The target was the tyrosine-protein phosphatase domain of MAP kinase phosphatase with leucine-rich repeats protein 2, from Dictyostelium discoideum.

Target sequence: VPDLIIDKLYLGCRECAMNKSWLKDNNVTHILTVANFKPLYPDLFKYLIINIEDVDEANIYQHFKEMNAFIDEGREKGGVLIHCRAGVSRSASATMAFIMMKNSLKFQEAFDITIKGRPRIYPNIGFINQLKKFEKDLFK

Starting nanobody, numbered sequentially along its chain: EVQLVESGGGLVQPGRSLTLSCAASGFTSSNNRMGWYRQAPGKQRELVAAIYEDVTLYADSVKGRFTISRDNAKNSIYLQMNSLRPEDTALYYCAAILNGEEDFYWGQGTQVTVSS

Modelled complex:
Amino acid sequence: VPDLIIDKLYLGCRECAMNKSWLKDNNVTHILTVANFKPLYPDLFKYLIINIEDVDEANIYQHFKEMNAFIDEGREKGGVLIHCRAGVSRSASATMAFIMMKNSLKFQEAFDITIKGRPRIYPNIGFINQLKKFEKDLFK
Amino acid sequence: EVQLVESGGGLVQPGRSLTLSCAASGFTSSNNRMGWYRQAPGKQRELVAAIYEDVTLYADSVKGRFTISRDNAKNSIYLQMNSLRPEDTALYYCAAILNGEEDFYWGQGTQVTVSS
Repeated sequence: VPDLIIDKLYLGCRECAMNKSWLKDNNVTHILTVANFKPLYPDLFKYLIINIEDVDEANIYQHFKEMNAFIDEGREKGGVLIHCRAGVSRSASATMAFIMMKNSLKFQEAFDITIKGRPRIYPNIGFINQLKKFEKDLFK
Repeated sequence: EVQLVESGGGLVQPGRSLTLSCAASGFTSSNNRMGWYRQAPGKQRELVAAIYEDVTLYADSVKGRFTISRDNAKNSIYLQMNSLRPEDTALYYCAAILNGEEDFYWGQGTQVTVSS
């Protein structure tokens, strides 16, 4: 079940991305997939696929700028689902990076907002370190 | 078989301290994401503290009062809970996510009740 994190931004698992009726009912127009999954409904939703695994060594940092732009576009046009397989690590990290950039917030503040919306998030340590690197970029 | 066994819960007065323990078996705790979650009646289970190697994370509501730690020799993690408040009353769960997996392993929980 997708969780609302901030206005027009939902965080969820693979099953959330399969539920076409829920997505339409909640005015989702954009789907950010942070996993090796193909778009299920490319005629209905705009997709960005970031093919990385939930391992410490995966480079999510290199994708933050592209993902943030996609999320910005989606929130302006309707709503965005950000998902991976379990909605715990990859998609949570993408969500946090957006919140950090969009609201000028530090890592801990973005974590607090995200976990309040979805209490089960648990980014891997590699992604946490990359989010802290992104924080330094934003607050230089 | 992955197993997580919590202990150390109890009834305490506000302002007092407790230490929770979680003994892990079936995997090495130092190589995996581990943490403490809590669930108050009628609420969702929420993260309290997490530990990866030398990195710790805390929920905002417990920062400065709770400390998570790890003892590799005992394959265990701990939660030192200081300055306890009534709103800390909950069932506390040890949790793990093994590297390369996305599913949680849960303990049975240990009850913490903070009451006059």

All structures and binding changes described here were computed, not measured.

## Candidate 1: L98D+N99D

The CDR3 edits L98D+N99D were predicted to diminish binding greatly, so the starting nanobody remained the working design. Binder L98 had made no steady contact, and N99 had only grazed target D56. The candidate could not be placed reliably on the target, but two new carboxylates near that aspartate may have caused repulsion.

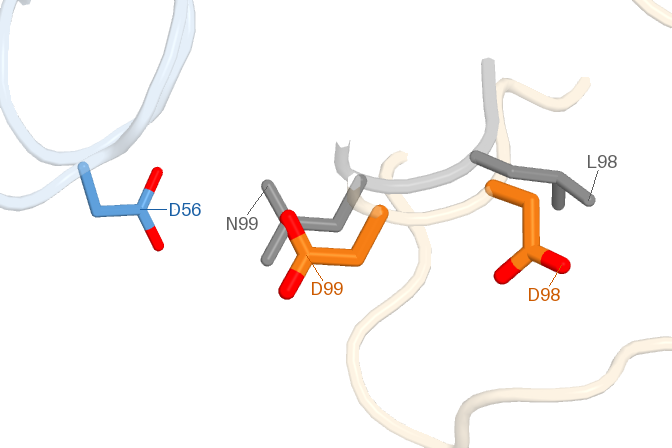
L98D+N99D, overlaid on the earlier pose near target D56, with old side chains in gray, new ones in orange and target residues in blue. In every panel, a dashed line is a polar contact in that particular model; only those that persist from model to model count as bonds in the text.

## Candidate 2: G35A+E102P

G35A+E102P scored far below the working design and was dropped. In CDR1, the G35 backbone had hydrogen-bonded to target Y122. In CDR3, E102 had formed salt bridges with target R85 and R90 and a hydrogen bond to the target's A86 backbone. No dependable pose emerged, but proline cannot pair with arginine, and the alanine methyl may also have crowded the tyrosine.

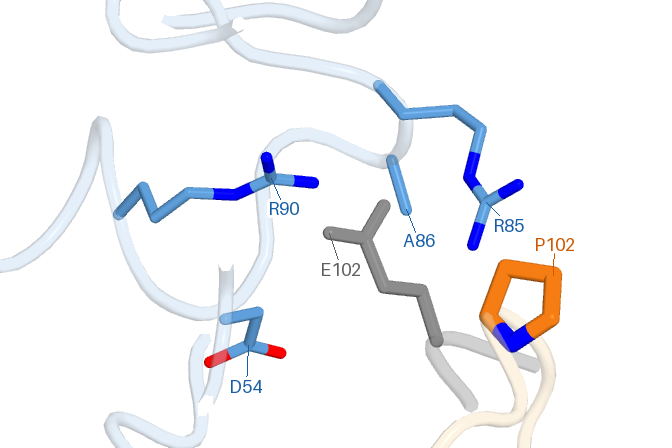
E102P, overlaid on the earlier pose, with target D54, R85, A86 and R90.

## Candidate 3: Y52F+G100P

The calculation disfavored Y52F+G100P, and neither edit was kept. Y52 in CDR2 had rested against target Y122, P123, I125 and I128 and hydrogen-bonded to the P123 backbone, while G100 in CDR3 had scarcely reached target D54. The new binding geometry was uncertain. Either losing the tyrosine hydroxyl or stiffening the loop with proline could have been responsible.

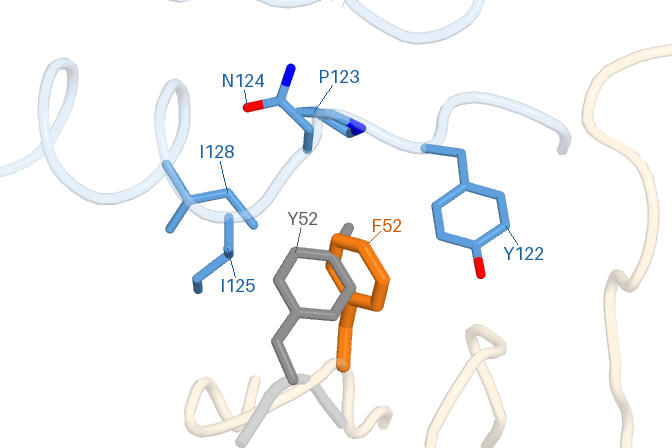
Y52F beside target Y122, P123, N124, I125 and I128.

## Candidate 4: L57M+E101W

L57M+E101W was predicted to destabilize the complex severely and was set aside. L57 in CDR2 had lain against target F107 and F111, whereas E101 in CDR3 had only brushed target D54. A flexible methionine might have suited that aromatic patch less well, or tryptophan might have been too bulky, but the candidate's placement was too uncertain to decide.

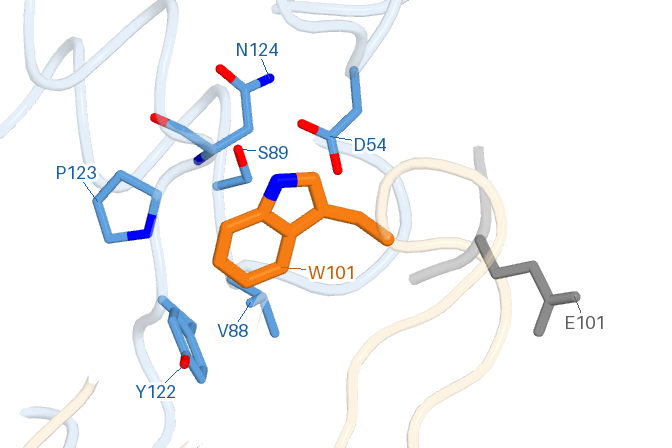
E101W, overlaid on the earlier pose, with target residues including D54, V88 and Y122.

## Candidate 5: R33N+E102G

R33N+E102G was strongly disfavored by the calculation, leaving the working design unchanged. R33 in CDR1 had formed a salt bridge with target D54, hydrogen-bonded to the target's Y122 backbone and lain along Y122 and N124. Asparagine lacks that charge and reach, and glycine removed the binder's carboxylate facing target R85 and R90. Losing both ion-pairing sites plausibly explained why no reliable pose was found.

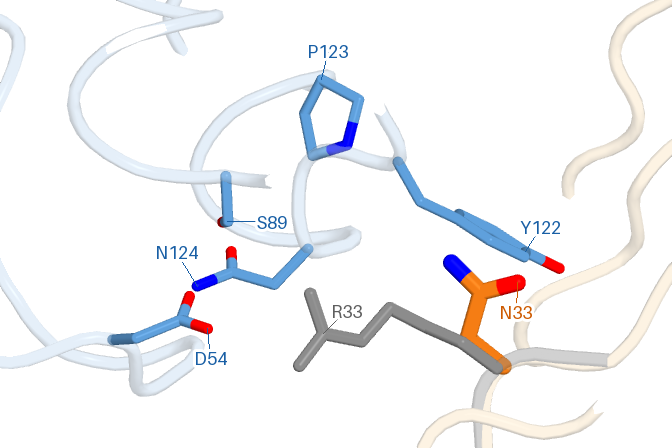
R33N, overlaid on the earlier pose, with target residues including D54, Y122 and N124.

## Candidate 6: I97V+F104L

The CDR3 pair I97V+F104L scored below the working design and was not retained. Binder I97 had touched target Y122, and F104 had covered target V88, R120 and Y122. Both replacements were hydrophobic but smaller, which suggested looser packing, although the new contacts could not be established.

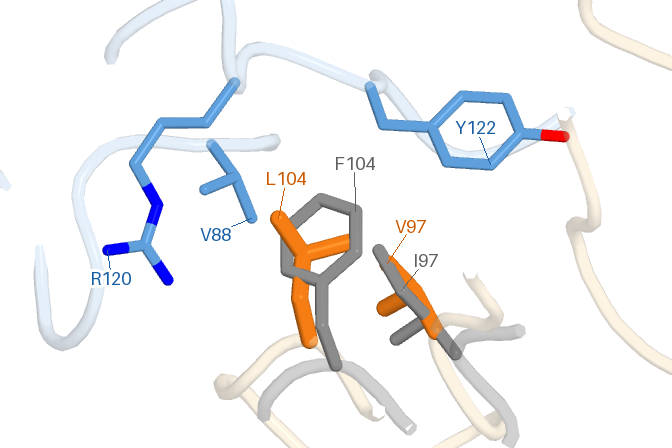
I97V+F104L with target V88, R120 and Y122.

## Candidate 7: Y52F+I97H

For Y52F+I97H, the model predicted sharply diminished binding, and the candidate was discarded. Phenylalanine again removed the hydroxyl that could bond to target P123, while histidine put a polar ring where binder I97 had met target Y122. The larger penalty than in candidate 3 hinted that histidine was poorly tolerated, though there was no trustworthy pose to confirm it.

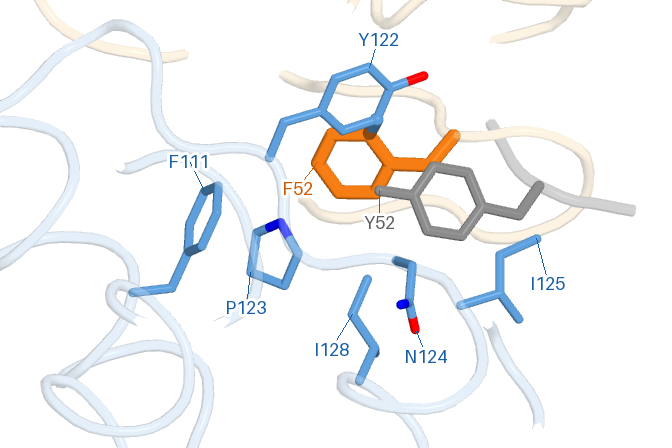
Y52F among target F111, Y122, P123, N124, I125 and I128.

## Candidate 8: Y52I+N99T

Y52I+N99T was predicted to destabilize the complex, so the working design stood. Isoleucine kept binder position 52 hydrophobic but offered no side-chain hydrogen bond to target P123. Threonine replaced an asparagine that had made only marginal contact with target D56. The first edit seemed the likelier cause, but the binding mode was unresolved and the effects could not be separated.

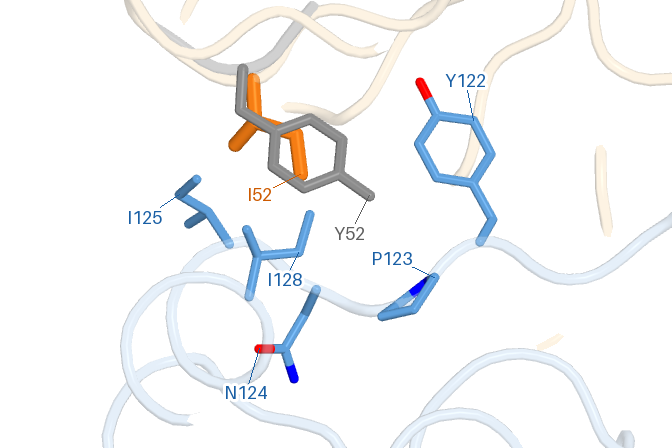
Y52I, overlaid on the earlier pose, with target Y122, P123, N124, I125 and I128.

## Candidate 9: R33V+E102D

The calculation heavily disfavored R33V+E102D, and it was not carried forward. Valine could not replace the salt bridge from binder R33 to target D54 or its hydrogen bond to target Y122. Aspartate shortened the side chain facing target R85 and R90 but preserved its charge. Without a credible pose, only this chemistry pointed to the lost arginine as the greater disruption.

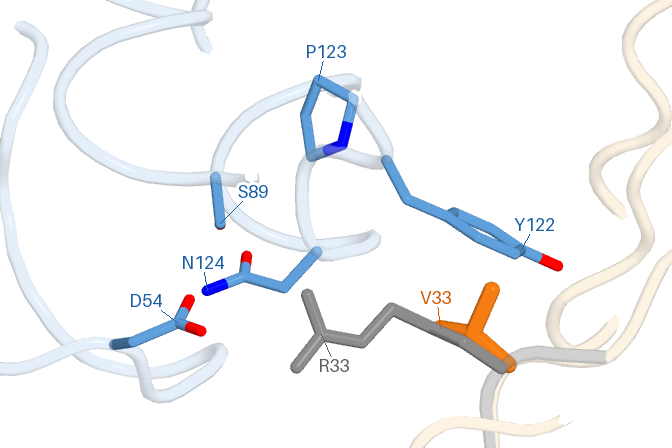
R33V, overlaid on the earlier pose, with target residues including D54, Y122 and N124.

## Candidate 10: Y52Q+G100Y

Y52Q+G100Y was predicted to boost binding and became the working design. Binder Q52 gave up the aromatic contacts with target Y122 and I128, but hydrogen-bonded to the backbones of both P123 and I125 and lay against N124 and I125. Binder Y100 packed against target V55, where glycine had offered no side chain. Binder E53 also came near target D56, a potentially repulsive pairing.

Unlike phenylalanine and isoleucine, glutamine retained hydrogen bonding at position 52, suggesting that this mattered more there than a ring. The gain could nevertheless have come from either edit.

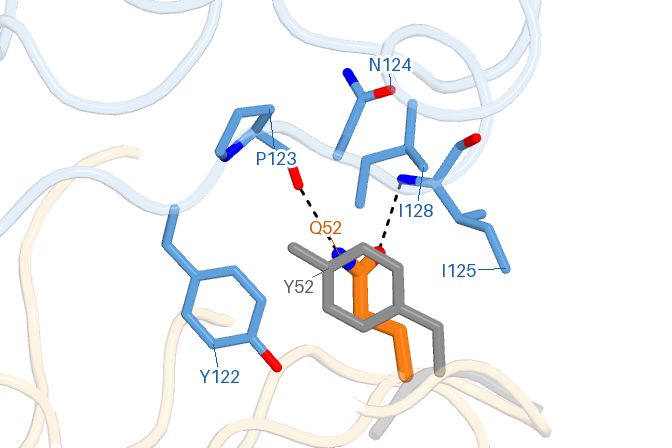
Y52Q beside target Y122, P123, N124, I125 and I128.

## Candidate 11: R33Q+L57V

R33Q+L57V scored far below the new working design and was dropped. Glutamine can donate hydrogen bonds, but it lacks the charge with which binder R33 had engaged target D54. Valine probably reached target F107 and F111 less well than leucine had. Both explanations remained inferences, since the model did not settle on a pose.

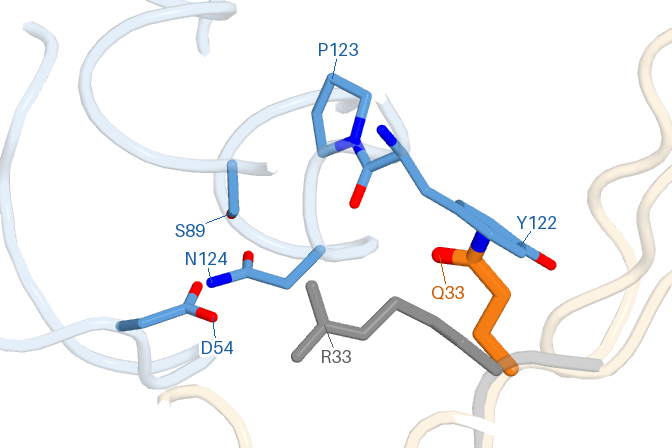
R33Q, overlaid on the earlier pose, with target residues including D54, Y122 and N124.

## Candidate 12: R33W+F104L

With R33W+F104L, the complex was predicted to be greatly destabilized, and neither edit was adopted. Its geometry was uncertain, but tryptophan offered bulk without a charge to pair with target D54. Leucine removed the binder ring that had contacted target V88 and R120. Small, polar and aromatic replacements for binder R33 had now all fared poorly, though always alongside another edit.

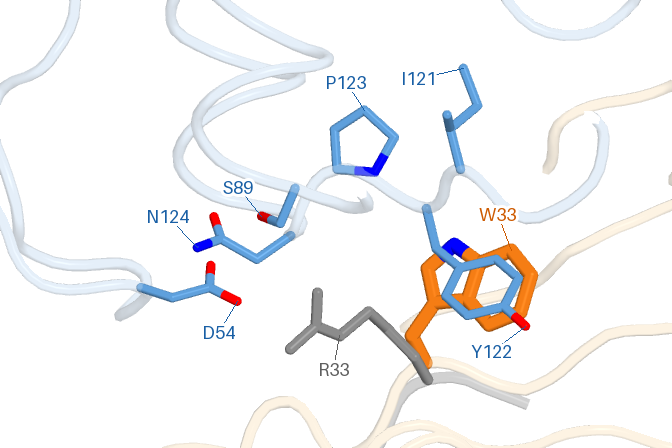
R33W with target D54, S89, I121, Y122, P123 and N124.

## Candidate 13: A50L+I51Y

The adjacent CDR2 edits A50L+I51Y were disfavored by the calculation and were not kept. Binder L50 retained contact with target Y122 and added F111, while Y51 preserved a backbone hydrogen bond to Y122. Framework Y37 gained a hydrogen bond to the target's P119 backbone.

In CDR3, however, Y100 lost target V55, and E102 lost both its packing and its salt bridge with target R85. The larger side chains may have shifted the binder, gaining local contact at the expense of more valuable interactions elsewhere.

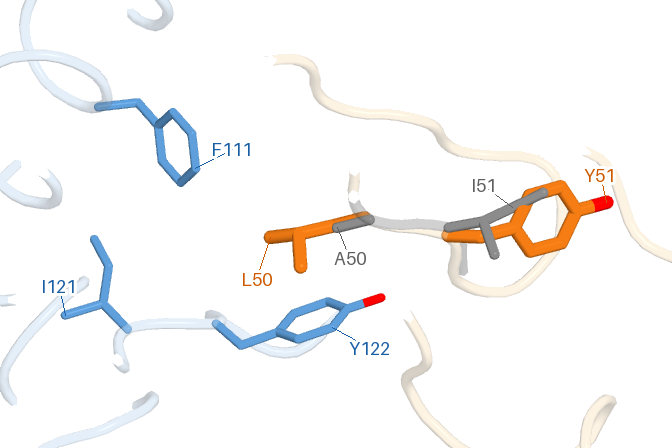
A50L+I51Y with target F111, I121 and Y122.

## Candidate 14: N99R+E102D

N99R+E102D was predicted to stabilize the complex, and both CDR3 edits entered the working design. Binder R99 formed a salt bridge with target E57, whereas asparagine had lacked a steady partner. Binder D102 kept the salt bridges to target R85 and R90 but no longer lay close to target D54, so the shorter acid may have eased repulsion.

In the framework, Y37 gained packing and a hydrogen bond with target R120, and L47 exchanged contact with target F111 for a backbone hydrogen bond to P119. Binder D103 lost a salt bridge to target R85. Neither edit could be credited alone, but the tolerance of D102 here cast further suspicion on R33V in candidate 9.

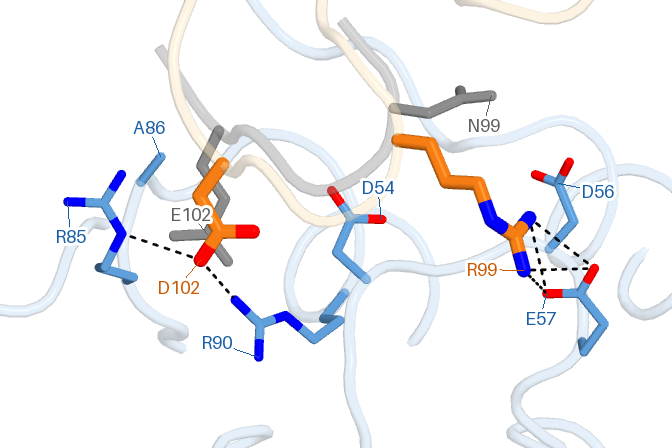
N99R+E102D with target D54, D56, E57, R85, A86 and R90.

## Candidate 15: D54E+D102A

D54E+D102A scored far below the working design and was rejected. The binder's own D54, in CDR2, had only grazed target I125, and E54 found no steady partner. Binder A102 still touched target R85 but lost the salt bridges to R85 and R90, probably the main cost. Binder Y37 also lost its contacts with target R120, and binder V55 parted from target I128. A new salt bridge from binder R99 to target D56 evidently did not compensate.

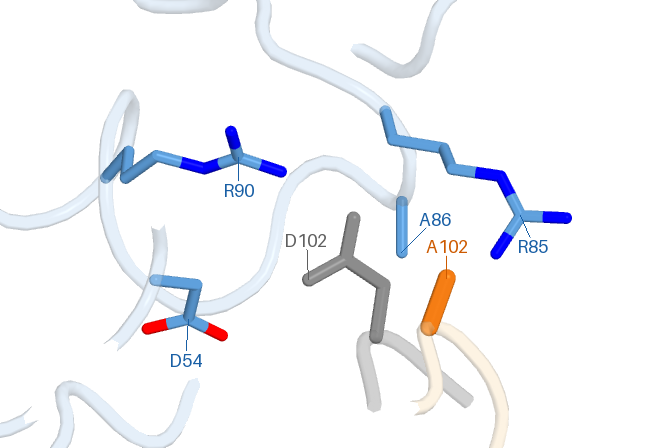
D102A with target D54, R85, A86 and R90.

## The final design and the target's preferences

The best design overall was candidate 14, carrying Y52Q+N99R+G100Y+E102D. It scored far above the starting nanobody, and its interface was predicted with moderate confidence.

Final sequence: EVQLVESGGGLVQPGRSLTLSCAASGFTSSNNRMGWYRQAPGKQRELVAAIQEDVTLYADSVKGRFTISRDNAKNSIYLQMNSLRPEDTALYYCAAILRYEDDFYWGQGTQVTVSS

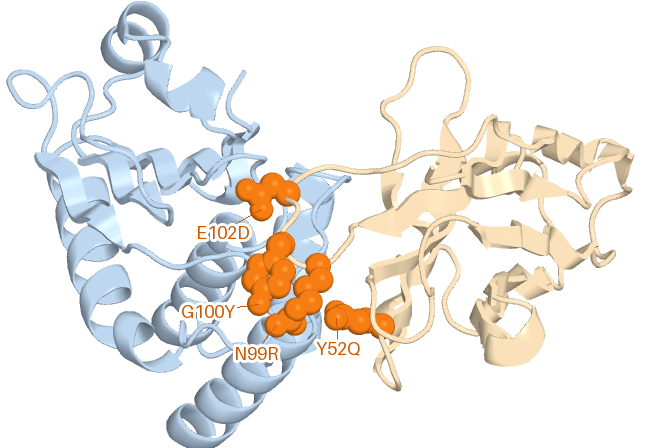
The final complex, with the target in pale blue, the binder in pale orange and side chains that differ from the start as orange spheres.

Because every candidate carried two edits, preferences at single positions remained inferences. The predictions chiefly favored complementary charges: arginine at binder position 33 for target D54, an acid at 102 for target R85 and R90, and arginine at 99 for target E57. They also favored a hydrogen-bonding side chain such as glutamine at 52, beside the backbone around target I125. Nonpolar contact came from binder L57 on target F107, F111 and I128, binder F104 on target V88 and R120, and binder Y100 on target V55. Binder R33, A50 and the backbones of M34 and I51 together held target Y122.

The predictions disfavored candidates that replaced binder R33, removed the charge at 102, added acids at 98 and 99, or made 52 purely hydrophobic. They likewise argued against shrinking the hydrophobic side chains at 57, 97 and 104, and against enlarging 50 and 51 together.